One arginine on the target meets the starting binder in two ways at once, pairing its charge with an aspartate while resting against a phenylalanine. The target is a phosphodiester glycosidase domain-containing protein from Bacillota, and the binder is a 63-residue minibinder. Every structure and binding outcome here is computed, and none has been measured.

Target sequence: MKKILSKPYRWAALYSIILTGAITFTLVDTFVLPKSITNISAKATESKTIGSTPSTSNSKSSTKDSSMKSETQETATITDKSYVDENIKITIETVRKYNSNIYVADIQISNAEYLKTALANNTYGRNITATTSDIAESNKAIFAVNGDFYGFRDGGYVLRNGISYRNIARSGDNEALVIDKEGNLSVVAESEVALDSLSNKGAWQVLSFGPGLVENGNIVVNSSSEVGQAMSSNPRTAIGQISKLHYVVIVSDGRTSDSEGLSLLQLAQEFKERNCTTAYNLDGGGSSTMYFNGEVINNPTSGKSIGERKVSDIVYVGY

Starting binder: MTLEEVLARLTPEQRDELLSFVQDVKNEKGNIKKIILSGDNKEAYVYFRDRNGEKIDVKVELQ

Predicted structure:
Amino acid sequence: MKKILSKPYRWAALYSIILTGAITFTLVDTFVLPKSITNISAKATESKTIGSTPSTSNSKSSTKDSSMKSETQETATITDKSYVDENIKITIETVRKYNSNIYVADIQISNAEYLKTALANNTYGRNITATTSDIAESNKAIFAVNGDFYGFRDGGYVLRNGISYRNIARSGDNEALVIDKEGNLSVVAESEVALDSLSNKGAWQVLSFGPGLVENGNIVVNSSSEVGQAMSSNPRTAIGQISKLHYVVIVSDGRTSDSEGLSLLQLAQEFKERNCTTAYNLDGGGSSTMYFNGEVINNPTSGKSIGERKVSDIVYVGY
Amino acid sequence: MTLEEVLARLTPEQRDELLSFVQDVKNEKGNIKKIILSGDNKEAYVYFRDRNGEKIDVKVELQ
């Protein structure tokens, strides 16, 4: 016979199990089962020809030798670490620091329109996901990273390629990333700025994750009790701006034998050292994925194996 | 279901995938409330509160 009455915590645990069962039934009925029907196609409101064919993903085995030739645009110059055409210049650098592999993209574009976002399955909704590489391929992205966490919560502003999808601020001390129509990054408190105000000024993108990492050229990550977990090492994804239409995007691996991961403070330091005036944290952990020229170039982890986690959206560069 | 009960029904690879997600939730000071496993064991619905008490639900695919 179990000694169920030997400890008060055992009684509380048993009571919690019974209560959890009742609450779970109510929550499942309320939250989980209903809502694929409310999904809105991101491109359904525009009459668009189906221009995305499944791209032929080629093996990486020849990338070293063929890195000097373009396959997709005759005016582009492509290597395994760079892409250059008249509107877009991307260079990729792998850096070894903090016992981690860090992938740094330096991005220069001629117009903010080339800094885009895409939704999984081209559809706004809850728990609609695909791998970063699949979303990137279907949008013909040259470069991409995983986006924010919009698809898993009710709060957080969602504005994508100029289209507003959600005008609900997160509760608490939360910050959004704004990319304006001129391509300038700013970090705003969601409680202090309405999405309609941003949209009326022609905001191009609004993402909701955070925190901000660098603002006005200063590191804004601290070790307060609210950000005490900011010191833990994780896979990371973030974006920053050096100057007009000049960006840095960083992904770090983590939780592998080769890569411990970065703290948010270490991540902010990397943007500061690269002269970013603004930098902002995106979804991390198992989601952290960098895609370039048809390939995932970092080592995203899913459990103990290398593999992409499905995400709700990406930030990408392309036409 | 409890996390222990869910893990008992999964393959080692599926366990590793779910535990990786659970670790990410804990790193963000999330508080897991419940996990529901699909009948074919290929989807786990993880319900948690974030650090600000916001309700989060994530469908984790376990392939």

That arginine is R309, and its partners are D24 and F21 on the binder's second helix. The binder's third strand runs along the target's F149, F152 and N127, with salt bridges to R126 and K310. Each step makes one or more substitutions in the parent, the best design so far.

K29G/Y45L is predicted to bind more tightly and becomes the parent. Binder loop position 29 grazes the target's G228 before and after, while L45, on the second strand, brushes target P34 where tyrosine had no lasting contact. The binder shifts, and its N52 settles against target S171. Glycine's flexibility may allow this, but neither substitution is tested alone.

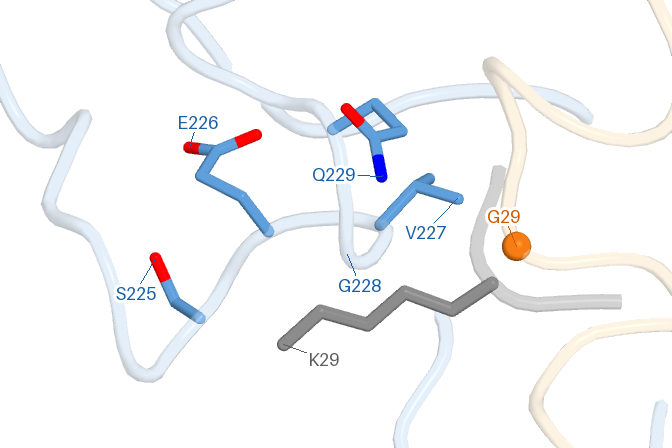
K29G near target V227, G228 and Q229, with the old side chain in gray, the new residue in orange and the target's residues in blue. Only one of the repeated predictions is pictured each time, with dashes for its possible hydrogen bonds; only those that persist from model to model count as bonds in the text.

E17N/K34S leaves predicted binding about the same, so the parent stays. Helix position 17 skims the target's S302 and G303 with either side chain, and position 34, on the first strand, trades a faint contact with target T30 for one with I18.

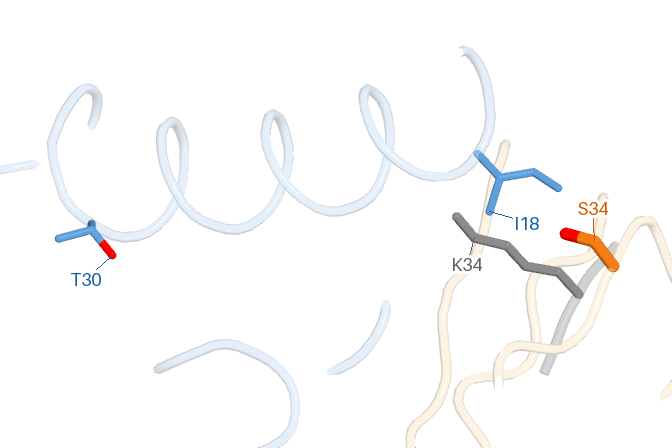
K34S with target I18 and T30.

K33P is predicted to be severely damaging and is dropped. The lysine has no steady target contact, and the proline only grazes target F31 in a different binding pose. Proline lacks a backbone NH and restricts backbone angles, so it may distort the first strand.

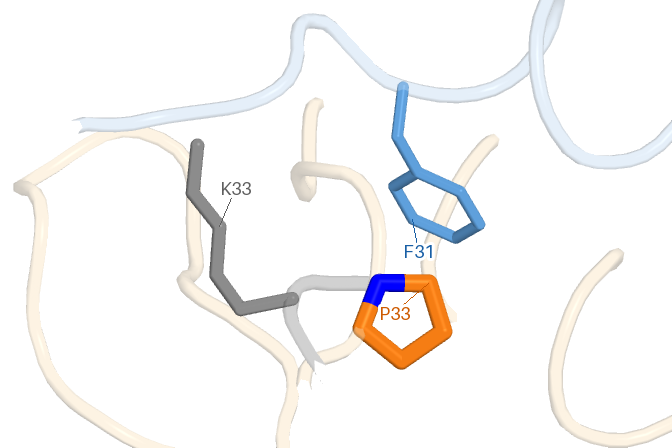
K33P beside target F31, with the old binder overlaid on the new pose.

The next step, K26M/K59L, is expected to reduce affinity and is set aside. On the helix, M26 picks up a slight contact with target L19. On the third strand, L59 keeps the lysine's packing and backbone hydrogen bond with target N127. These contacts do not explain the decline.

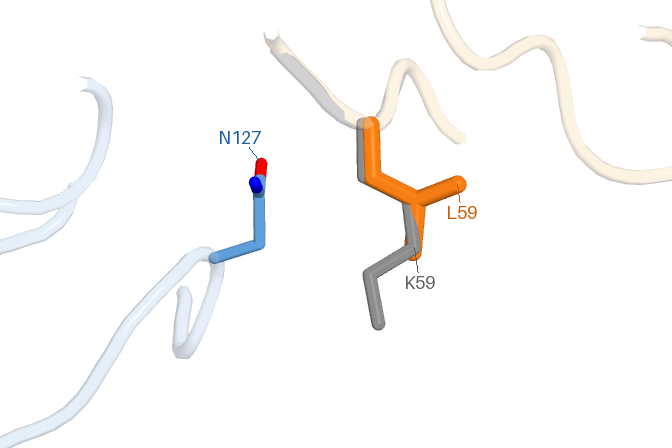
K59L beside target N127, with the old binder overlaid on the new pose.

With D24N/E28L, the design is predicted to bind far more weakly, and the parent stands. The variant cannot be placed on the target with confidence. In the parent, E28 makes only glancing contacts, but D24 forms salt bridges with the target's R255 and R309, lies against G285 and hydrogen-bonds to the G286 backbone. Losing the negative charge between those arginines is the likely cause, though E28L may contribute.

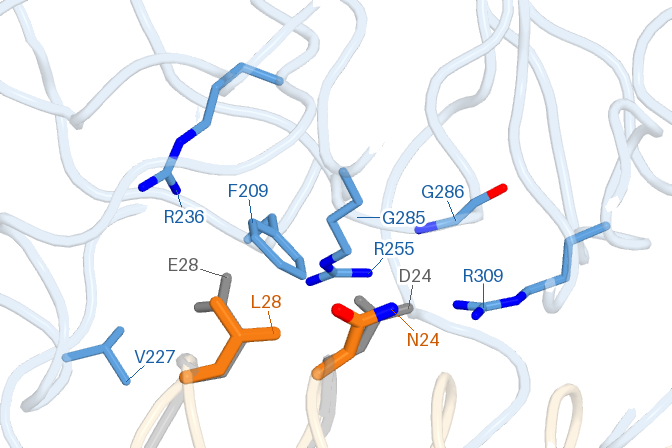
D24N/E28L laid onto the parent's pose, with target residues including F209, R255 and R309.

D16N/E61A is predicted to be tolerated, with no gain to carry forward. The binder's D16 and E61 give up salt bridges and packing with the target's K304 and K310, respectively. Such lysine pairings may be worth little because the partners are flexible and water competes for them.

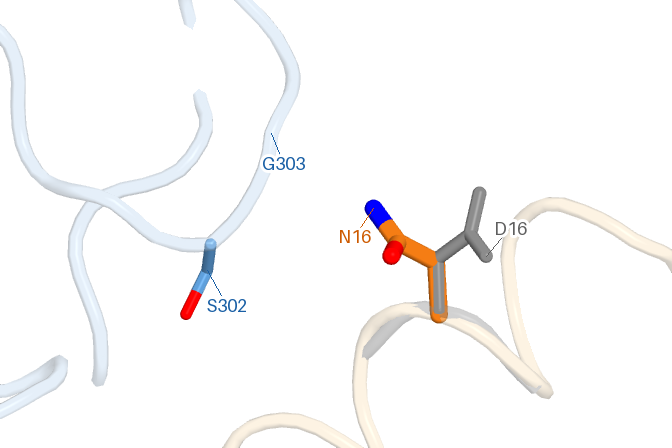
D16N near target S302 and G303, with the old binder overlaid on the new pose.

E28M/K34R is expected to enhance affinity, and both substitutions pass into the parent. Where the helix's E28 only skimmed the target, M28 packs against F149 and F209. A flexible, nonpolar methionine plausibly suits those rings better than a carboxylate does. The binder's R34 finds no steady partner, and its D50 loses a salt bridge to target R153.

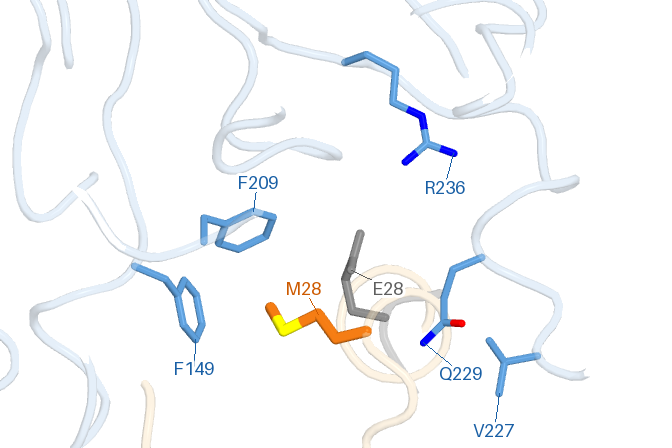
E28M among target F149, F209, V227, Q229 and R236.

For R9I/Y47R, the prediction is weaker binding, so neither is kept. Position 9 on the first helix and position 47 on the second strand make no lasting target contact in either form. However, the binder shifts, and its D57 loses a salt bridge to target R126 and a hydrogen bond to N127, which suggests an indirect cost.

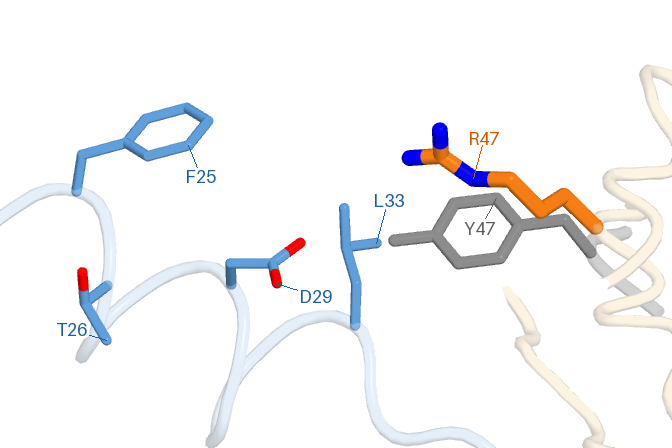
Y47R with target F25, T26, D29 and L33.

Restoring the lysine with R34K is predicted to be neutral, and the parent keeps R34. Neither side chain engages the target, although the binder's D16 stops packing against target K304. This step isolates E28M, which appears to account for the earlier gain.

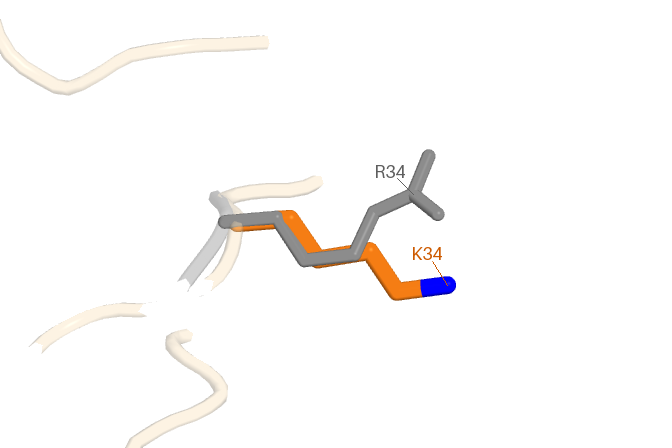
R34K, with the old binder overlaid on the new pose and no target residue close enough to draw.

R34Q/V58D is expected to reduce affinity sharply and is discarded. Position 34 still has no steady partner. The third strand's V58, however, sits against the target's F149 and F152 in the parent, whereas D58 merely brushes V227, G228 and Q229 in a different pose. The cost of burying a charge against aromatic rings is the likeliest explanation.

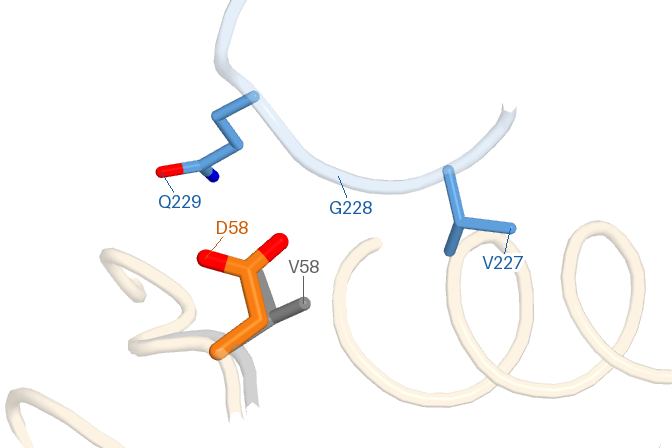
V58D near target V227, G228 and Q229, with the old binder overlaid on the new pose.

Q23W is predicted to bind about as tightly as the parent and is not adopted. Both side chains at this helix position rest against target R255. The binder's D24 and N27 gain contacts with target N234, while its N52 loses a hydrogen bond to the backbone of target S171, so the changes may cancel.

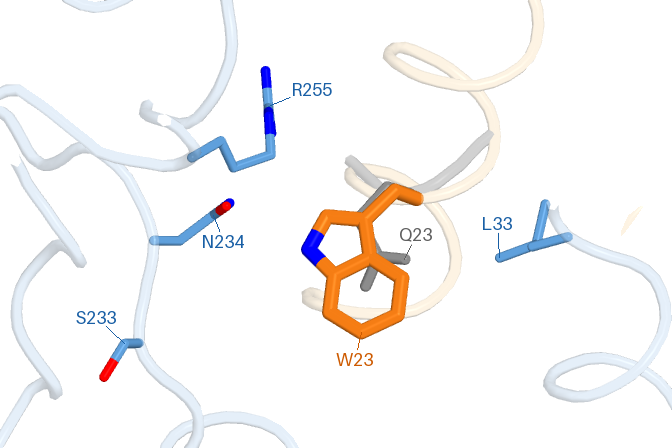
Q23W with target L33, S233, N234 and R255, the old binder overlaid on the new pose.

F21M is predicted to be advantageous and joins the parent. Methionine lies against target R309 as phenylalanine did, and the binder's neighbouring S20 gains a hydrogen bond to that arginine. The more flexible side chain may let the helix seat better, even though the binder's F48 and I56 lose packing with target F149 and F152, respectively.

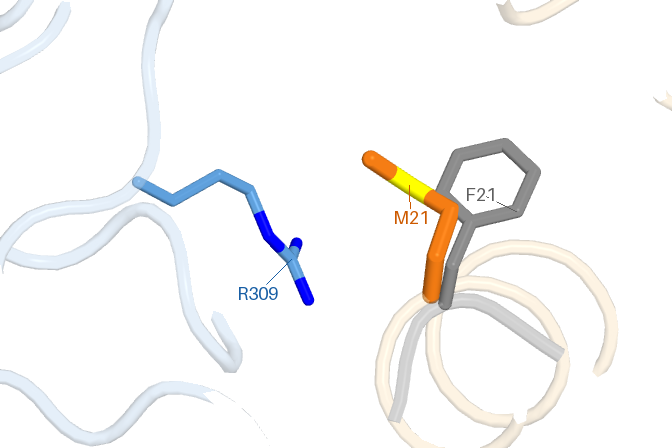
F21M beside target R309, with the old binder overlaid on the new pose.

R34V is predicted to bind more weakly, so arginine stays. Neither residue holds a target contact, but the binder shifts and its E61 no longer packs against target K310. Since E61A was tolerated earlier, the contacts offer no convincing explanation.

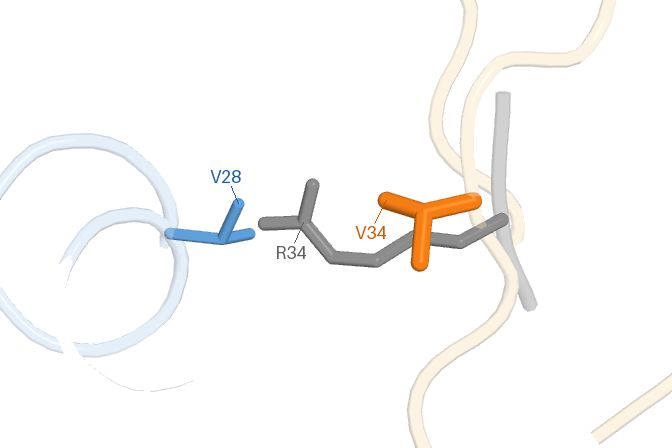
R34V near target V28, with the old binder overlaid on the new pose.

E54G has little effect on expected affinity, leaving the parent in place. The third strand loses the glutamate's hydrogen bonds and packing with target S171, and glycine only grazes D154. New backbone hydrogen bonds, from binder K55 to target D154 and from binder N27 to target Q229, may compensate.

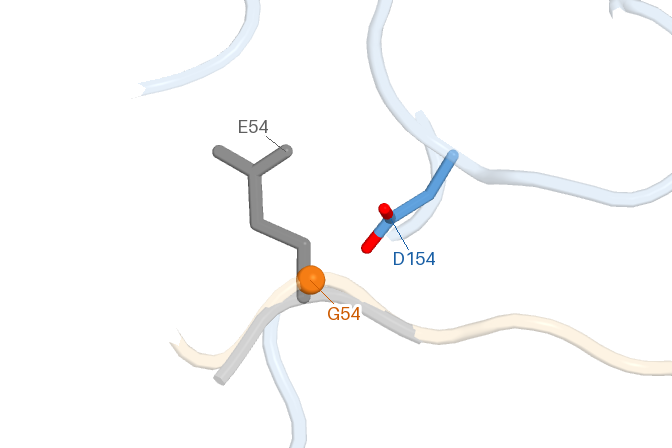
E54G beside target D154, with the old binder overlaid on the new pose.

The best design overall carries F21M/E28M/K29G/K34R/Y45L. It is predicted to bind far more tightly than the starting binder, with a confidently modelled interface.

Final binder: MTLEEVLARLTPEQRDELLSMVQDVKNMGGNIKRIILSGDNKEALVYFRDRNGEKIDVKVELQ

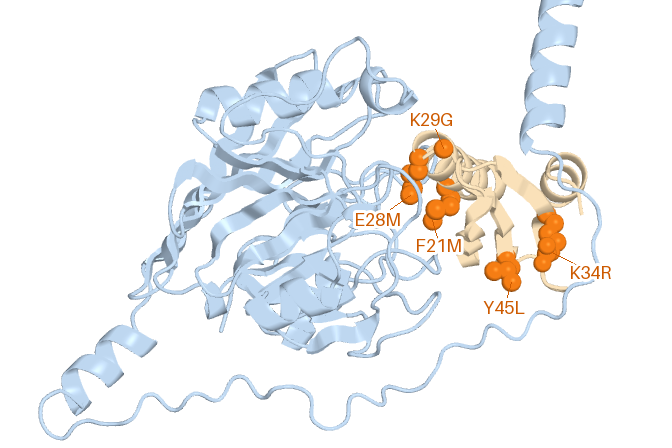
The whole final complex, with the target in pale blue, the binder in pale orange and the side chains that differ from the start as orange spheres.

Against this target, the predictions favor a helix with an aspartate at 24 between the target's R255 and R309, a methionine at 21 against R309, and another at 28 against F149 and F209. On the third strand, they favor nonpolar side chains at 56 and 58 facing the target's F149 and F152, with the binder's D57 reaching R126 and N127. The binder's acidic side chains at 16, 54 and 61 look more dispensable.

The predictions argue against proline at binder position 33 and valine at 34. They also suggest, from paired substitutions only, that a design should avoid neutralizing 24, placing a charge at 58, or making changes elsewhere that pull D57 from its partners.